Designing a minibinder against a death-on-curing toxin

A methionine lies among the nonpolar helix residues of this binding site, with acidic and basic side chains nearby. The target is a type II toxin-antitoxin system death-on-curing family toxin from Chloroflexota, and the binder is an 85-residue minibinder that meets it with three helices. All structures and binding effects here are inferred by computation, not observed in experiments.

Target sequence: MGTSSSSLIYPSIEDIVETNKYLIQNSGGNLDGAGHFHNENSLKWVLDAIQYPFFDVDTYPTISDKAAILAWTIIDGHVFIDGNKRTGFMSMMVFLAGNGFYISAHEDELVNTAIKIATARTGNYTIEEFTEWVRTHLKLLYPSP

Starting binder: MDRRRRQRFRLLRRLFFHDDDIDQEDIKEVVKLLMARRGFHIDDDDEDDVELIREVISILRKQFRRFRVFLALINADDDDDDDDR

Folding the sequences together gives this model.
């Protein structure tokens, strides 16, 4: 039994595309590829998967589950031509902040985690481990009312 | 009907890069909206509520500074200019 998905604010595909364009424009990279997809279907899938149960199964019931699979899919799924690590983390952080949460971690740990996701196919890191990392670093922006 | 949602995400995204350029009143309005969704009734005349808003803004600014450092570190170590695969 998870938290109601309808109570959260979710990004659209357009929000994620704008994030990728913004990151490349402001922090460098392939300007010609900014906002262009390598794998659009993975992004469409994850945005649906975090919002809607699949055959009455809420696969991503908590905000940590949703945030983790969003970032993971953008990075591991190679959604954009360029900037997938940056876009995955920024999209996750904006999603969390828009719903009243933030990740409390040192910037070196953020870099290490992003690289672990990007190299997961040849490494040992799993979506389950990343989800737990998100859960244990998640903080409220303000106290619960 | 998604316009307020997109505006909030755009402001949050801008805070990651350009917090000096953003109108402080716009930041306060976004923070108030986020807090209202969590059940807070913000009173601008209540000193405790004003302090809470300031604390949230402080947390957001710290996270934005960390994220900017993250971007610099990952770009400096990043050789995937044509491949994030």
């Amino acid at each position: 039994m998870g938290t109601s998905s309808s109570s959260l604010i979710y990004p659209s595909i357009e929000d994620i595309v704008e994030t990728n364009k913004y990151l490349i424009q402001n922090s460098g990279g392939n300007l010609d590829g900014a906002g262009h997809f390598h794998n659009e279907n993975s992004l469409k899938w994850v945005l649906d998967a975090i919002q809607y149960p699949f055959f009455d199964v809420d696969t991503y019931p908590t905000i940590s589950d949703k945030a983790a699979i969003l970032a993971w899919t953008i990075i591991d799924g190679h959604v954009f031509i360029d900037g997938n690590k940056r876009t995955g983390f920024m999209s996750m952080m904006v999603f969390l902040a828009g719903n009243g949460f933030y990740i409390s971690a040192h910037e070196d740990e953020l870099v290490n985690t992003a690289i672990k996701i990007a190299t997961a196919r040849t490494g040992n890191y799993t979506i389950e481990e990343f989800t737990e990392w998100v859960r244990t670093h998640l903080k409220l922006l303000y106290p619960s009312p | 009907m998604d316009r307020r949602r997109r505006q909030r995400f755009r402001l949050l995204r801008r805070l990651f890069f350009h917090d000096d350029d953003i109108d402080q009143e716009d930041i306060k309005e976004v923070v108030k909206l986020l807090m209202a969704r969590r059940g807070f009734h913000i009173d601008d005349d209540d000193e405790d509520d004003v302090e809470l808003i300031r604390e949230v803004i402080s947390i957001l600014r710290k996270q934005f500074r960390r994220f900017r450092v993250f971007l610099a570190l990952i770009n400096a170590d990043d050789d995937d200019d044509d491949d994030d695969r």

That methionine is the target's M90. Each design makes swaps in the baseline, the best binder so far, which at first is the starting sequence.

Relative to the baseline, would F9H/D84A be expected to raise or lower binding? Neither; it would likely leave binding unchanged. In the binder's first helix, histidine keeps the phenylalanine's contact with target V94 but trades I9, Y10 and P11 for D15. In the tail, alanine gives up a salt bridge to target K85 and a hydrogen bond to G83, while removing a like charge near target D82. Gains and losses may cancel, and the baseline stays.

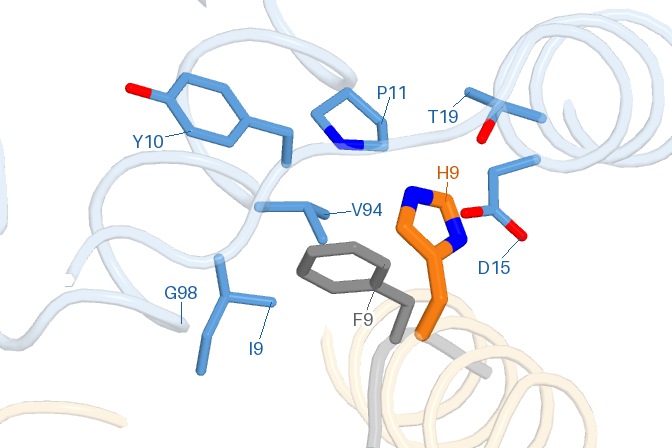
F9H is shown near target I9, Y10, P11, D15 and V94, with the old side chain gray, the new one orange and target residues blue. Dashes in these pictures mark polar contacts in a single prediction; the text follows the consensus of the predictions, so the two can differ.

Is R38K/N75F harmful or helpful? Very harmful, the prediction suggests. Lysine in the second helix rests against target Y142 as arginine does. In the third helix, phenylalanine loses the asparagine's hydrogen bonds to target S27 and R86 and lies against K85, R86, F89 and A114. Binder F70 also loses touch with target F89, so the bulky ring may be displacing its own helix. Neither swap is kept.

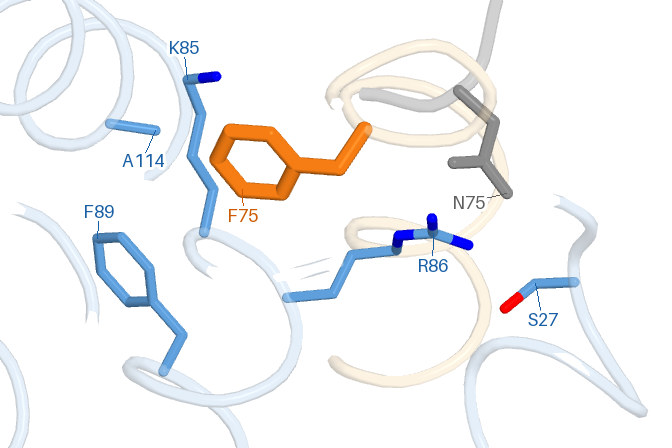
N75F is shown with target S27, K85, R86, F89 and A114.

Is L12H/L60V expected to enhance or reduce affinity? It is expected to reduce it. Binder L12, in the first helix, sits against target A97, whereas the more polar histidine meets G98. In the third helix, the shorter valine hardly reaches target L141. Either loss of nonpolar contact could explain the decline, and both leucines stay.

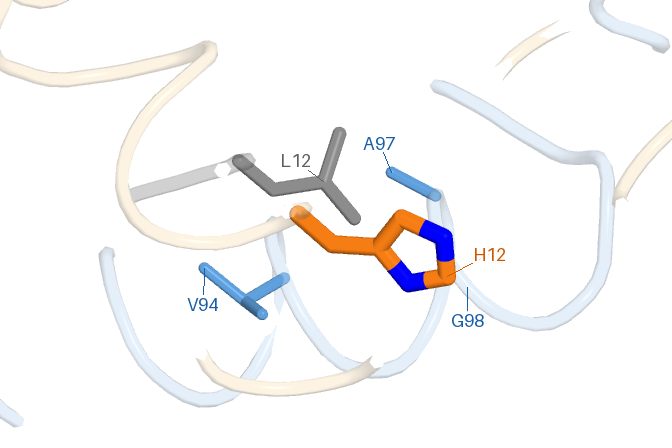
L12H is shown with target V94, A97 and G98.

Should I expect I59F/F70K to boost binding? No, expect a steep decline. In the baseline's third helix, I59 touches target Y102 and L141, and F70 nestles among target F89, L110, V111 and A114. The altered binder cannot be placed reliably, so its contacts are unknown. A charge in that hydrophobic patch is a plausible cause, though the larger residue at 59 may contribute. The pair is dropped.

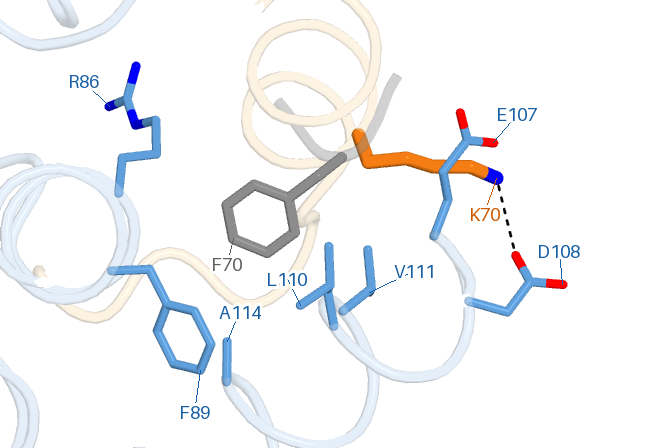
F70K is shown with target F89, L110, V111 and A114.

Would R14A/D78N be expected to raise or lower binding relative to the baseline? Neither, most likely. Binder position 14, in the first helix, only grazes target Y22 with either side chain. Asparagine in the tail forfeits a salt bridge to target K85, which suggests that this pairing adds little. The baseline stands.

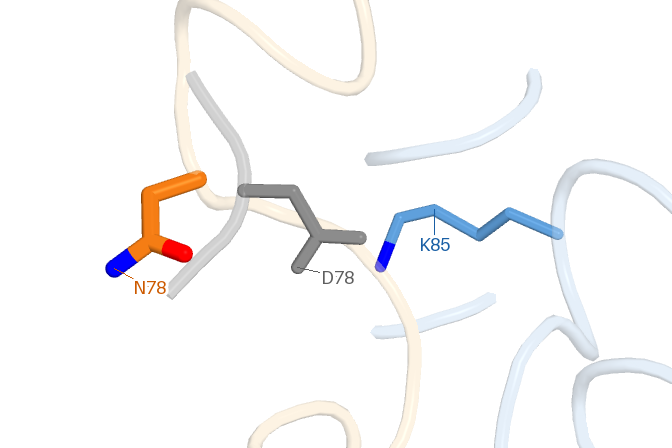
D78N is shown with target K85.

Is F9H/D77N harmful or helpful? Neither, as modelled. Histidine again holds on to target V94 and exchanges the I9 to P11 loop for D15. At the end of the third helix, position 77 goes from skimming target I115 to skimming V111. Both positions seem tolerant, and neither swap is adopted.

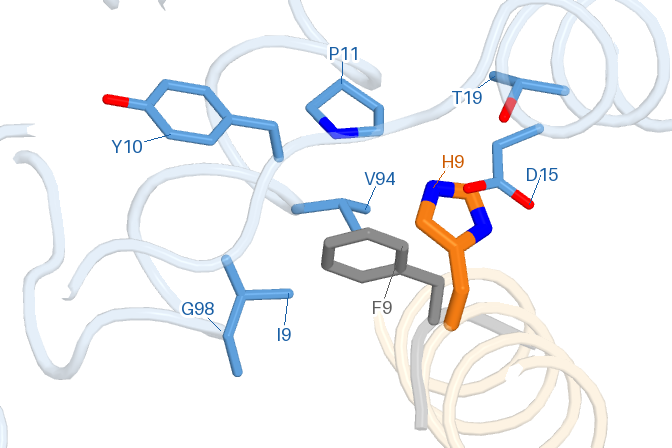
F9H is shown with target I9, Y10, P11, D15 and V94.

Is R5N/L73K expected to be affinity-enhancing or affinity-reducing? It is expected to be enhancing. Lysine in the third helix preserves the leucine's contact with target V111 and adds a salt bridge to D108. A long carbon chain with a charged tip suits such a border between nonpolar and acidic surface. Asparagine in the first helix still touches target I9 but loses a salt bridge to D15, and binder L34 loses its backbone hydrogen bond to target Y142. The lysine looks the likelier source of the gain, though it is not tested alone. Both swaps enter the baseline.

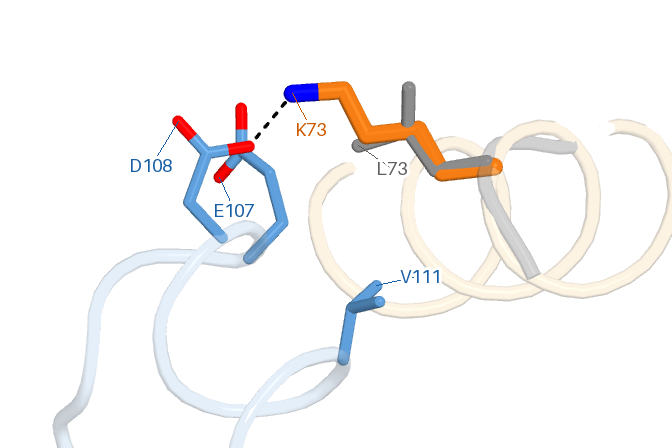
L73K is shown with target E107, D108 and V111.

Should I expect Q63M/D84L to boost binding? No, expect no change. Methionine in the third helix stays against target Y102 but cannot make the glutamine's hydrogen bond to the I103 backbone. The tail leucine finds no lasting partner, and binder R85 comes near the like-charged target R121. These shifts seem to matter little, and the baseline holds.

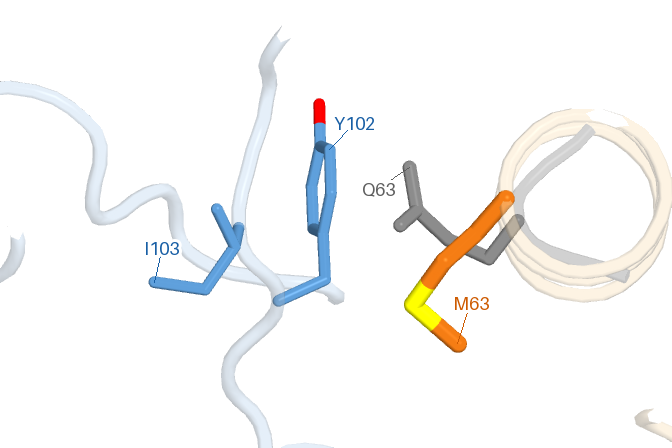
Q63M is shown with target Y102 and I103.

Compared with the baseline, would F9I/H18F raise or lower binding? It would likely do neither, according to the prediction. Isoleucine retains target I9 and V94 while exchanging Y10 and P11 for D15, so a ring seems dispensable here. Binder H18, in the loop after the first helix, only brushes target N26, and phenylalanine there makes no stable contact. Neither swap carries forward.

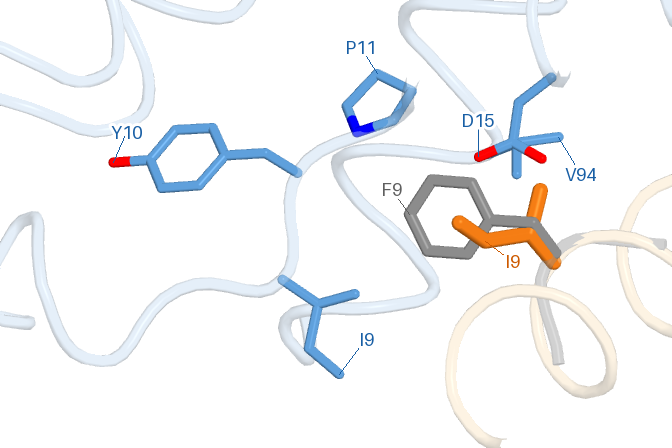
F9I is shown with target I9, Y10, P11, D15 and V94.

Is F16H/M35S harmful or helpful? Harmful, by the computed result. Binder F16, in the first helix, covers target M90, M93 and V94, while histidine reaches only M90. Serine in the second helix replaces packing against target Y142 with a backbone hydrogen bond, and binder F40 loses target P143. Both swaps thin the hydrophobic contact, so either may be responsible, and both are discarded.

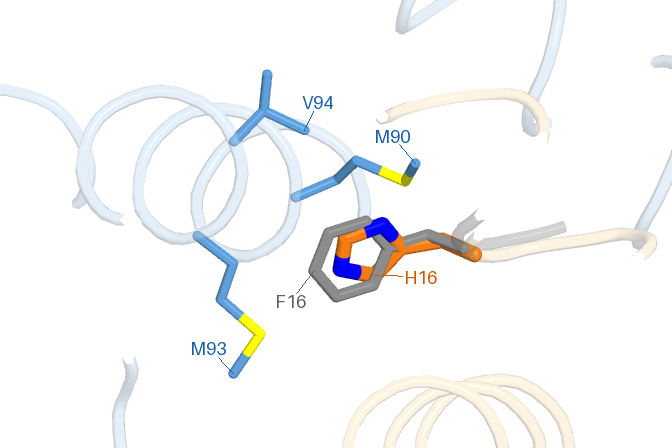
F16H is shown with target M90, M93 and V94.

Is N75V/D84E expected to enhance or reduce affinity? It is expected to do neither. Valine sits against target S27 and R86 without the asparagine's hydrogen bonds, and the tail glutamate has no regular partner. Those bonds thus appear expendable, which points to bulk as the likelier trouble with phenylalanine at 75. The baseline is unchanged.

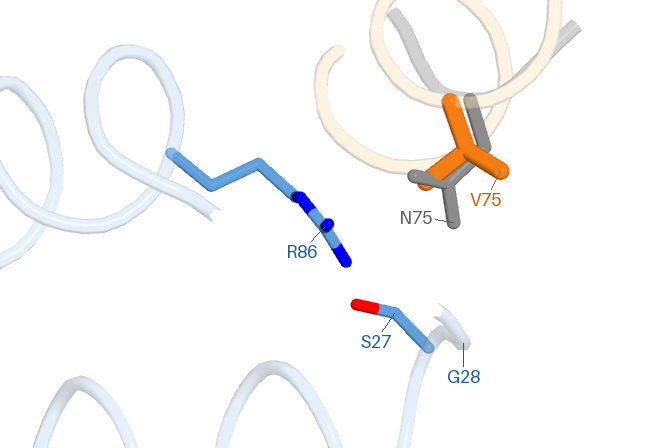
N75V is shown with target S27, G28 and R86.

Should I expect R4V/F67D to boost binding? Yes, a boost is predicted. Position 4, in the first helix, has no lasting target contact before or after. In the third helix, F67 touches target L23, F89, M90 and M93, and aspartate keeps only M90. Meanwhile binder L71 gains target M90 as binder R13 loses it, and binder R66 gains a hydrogen bond to the target's I103 backbone. The helix may settle differently without the ring, but the contacts do not really explain why a charge is favored here. Both swaps join the baseline.

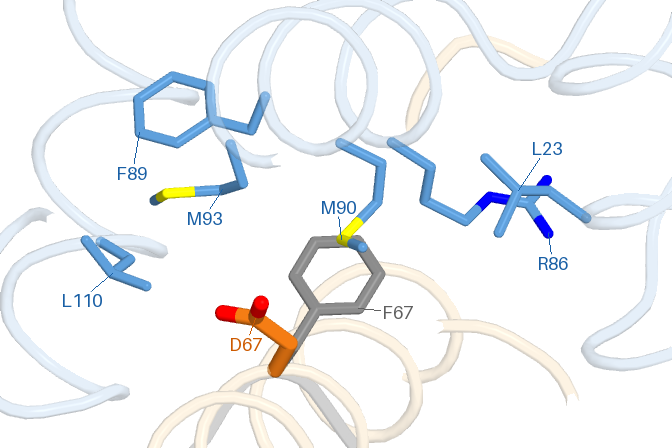
F67D is shown with target L23, F89, M90 and M93.

Relative to the baseline, would R13E/I74F be expected to raise or lower binding? Lower it sharply, most likely. Glutamate in the first helix replaces a salt bridge to target D15 with a hydrogen bond to T19, bringing negative charge to an acidic stretch. Phenylalanine in the third helix keeps target K85 and R86 but trades V111 and I115 for A114. Binder V56 and L71 also lose target L141 and M90, respectively. Charge reversal, bulk or both could be at fault, and the pair is rejected.

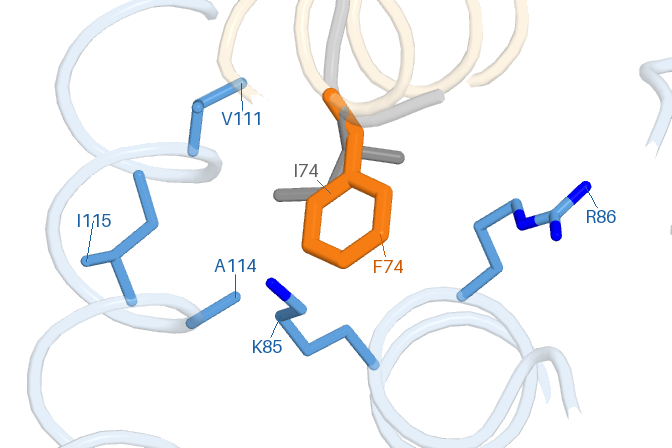
I74F is shown with target K85, R86, V111, A114 and I115.

Is R13G/L71Y harmful or helpful? Apparently harmful to predicted binding. Glycine removes the salt bridge to target D15 and may loosen the first helix. Tyrosine in the third helix meets the same target residues as leucine, L23, R86 and M90, although binder D67 slips off M90. This result again hints that binder R13 matters, without isolating it. The baseline stays.

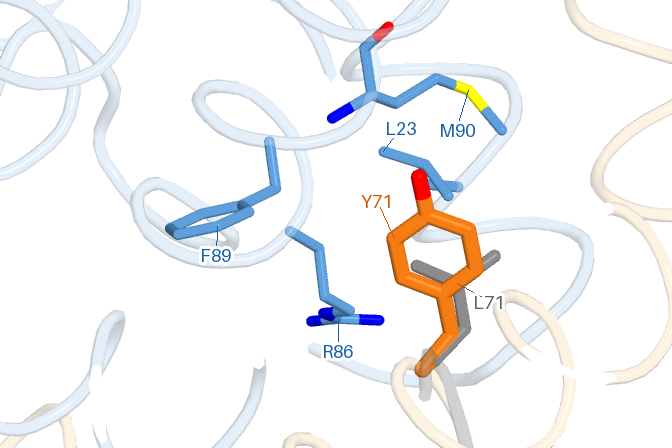
L71Y is shown with target L23, R86, F89 and M90.

Is R8I/F17V expected to be affinity-enhancing or affinity-reducing? Enhancing is the expectation. Both swaps lie in the first helix. Isoleucine reaches target I9, where arginine has no firm contact. Valine keeps target Y22, L23 and M90, giving up T19 and a backbone hydrogen bond to Y22. Among other shifts, binder F70 gains target M90 and binder L34 regains its bond to target Y142. A closer nonpolar fit may explain the gain, and the swaps enter the baseline together.

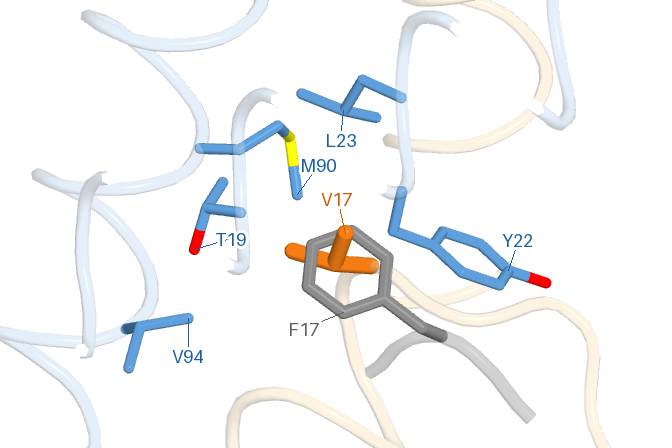
F17V is shown with target T19, Y22, L23 and M90.

Should I expect L12A/V17S to boost binding? No, expect a decline. Alanine loses target A97 and scarcely reaches V94. Serine forms a hydrogen bond to target Y22 but leaves L23 and M90, and the salt bridge from binder R13 to target D15 disappears. The first helix seems to need more nonpolar bulk than this pair offers, so neither is kept.

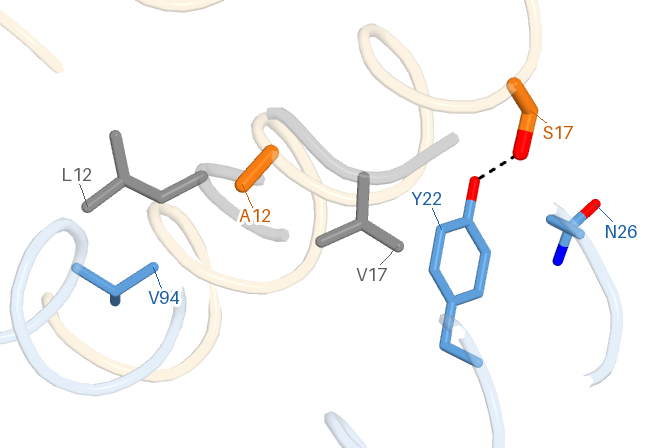
V17S and L12A are shown with target Y22, N26 and V94, with the old binder laid onto the new pose.

Would D77E/D81L be expected to raise or lower binding against the baseline? Neither; binding would likely stay the same. The longer glutamate makes fuller contact with target I115, to no evident benefit, and tail position 81 has no settled partner either way. The baseline is retained.

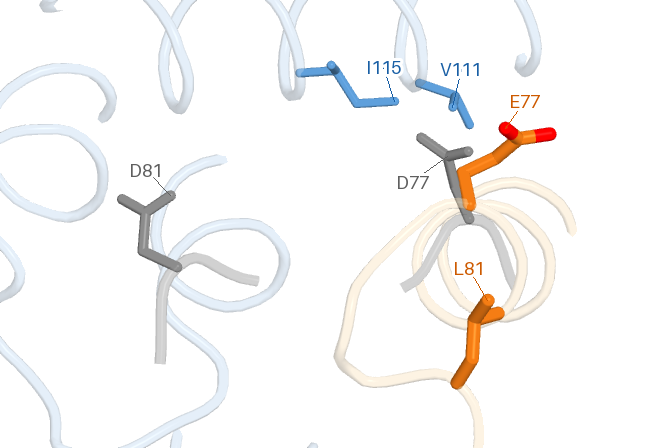
D81L and D77E are shown with target V111 and I115, with the old binder laid onto the new pose.

The best design overall carries R4V/R5N/R8I/F17V/F67D/L73K. It is predicted to bind far better than the start, and its interface is modelled with confidence.

Final binder: MDRVNRQIFRLLRRLFVHDDDIDQEDIKEVVKLLMARRGFHIDDDDEDDVELIREVISILRKQFRRDRVFLAKINADDDDDDDDR

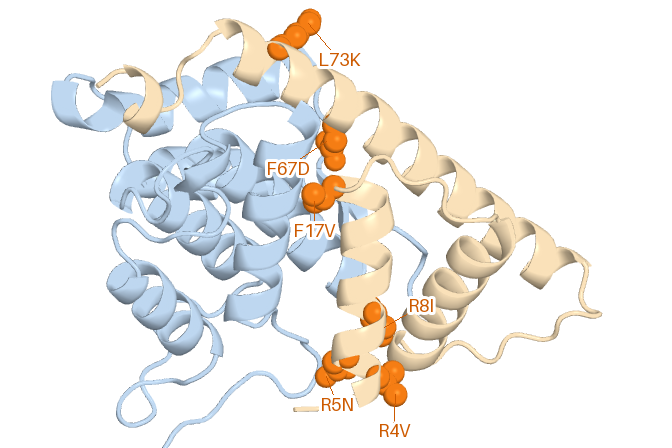
The whole final complex is shown with the target pale blue, the binder pale orange and side chains that differ from the start as orange spheres.

What does this target want from a binder? Because the swaps come in pairs, lessons about single positions are inferences. In the first helix, the predictions favor nonpolar side chains: I8 against target I9, L12 against A97, F16 over M90 and V94, and a compact V17 beside Y22 and L23. They also favor arginine at 13, opposite target D15. In the third helix, they favor hydrophobic F70, L71 and I74 across the surface around target F89, M90 and V111, lysine at 73 near target D108 and, less explicably, aspartate at 67. Binder M35, I59 and L60 supply nonpolar contact around target L141 and Y142.

The predictions disfavor designs with polar or shortened residues at binder positions 12, 16, 35 and 60, serine at 17, charge at 70, loss of the arginine at 13, or aromatic rings at 59, 71, 74 and 75. They are largely indifferent to the swaps tried at 9, 14, 18, 63 and 77 and in the acidic tail.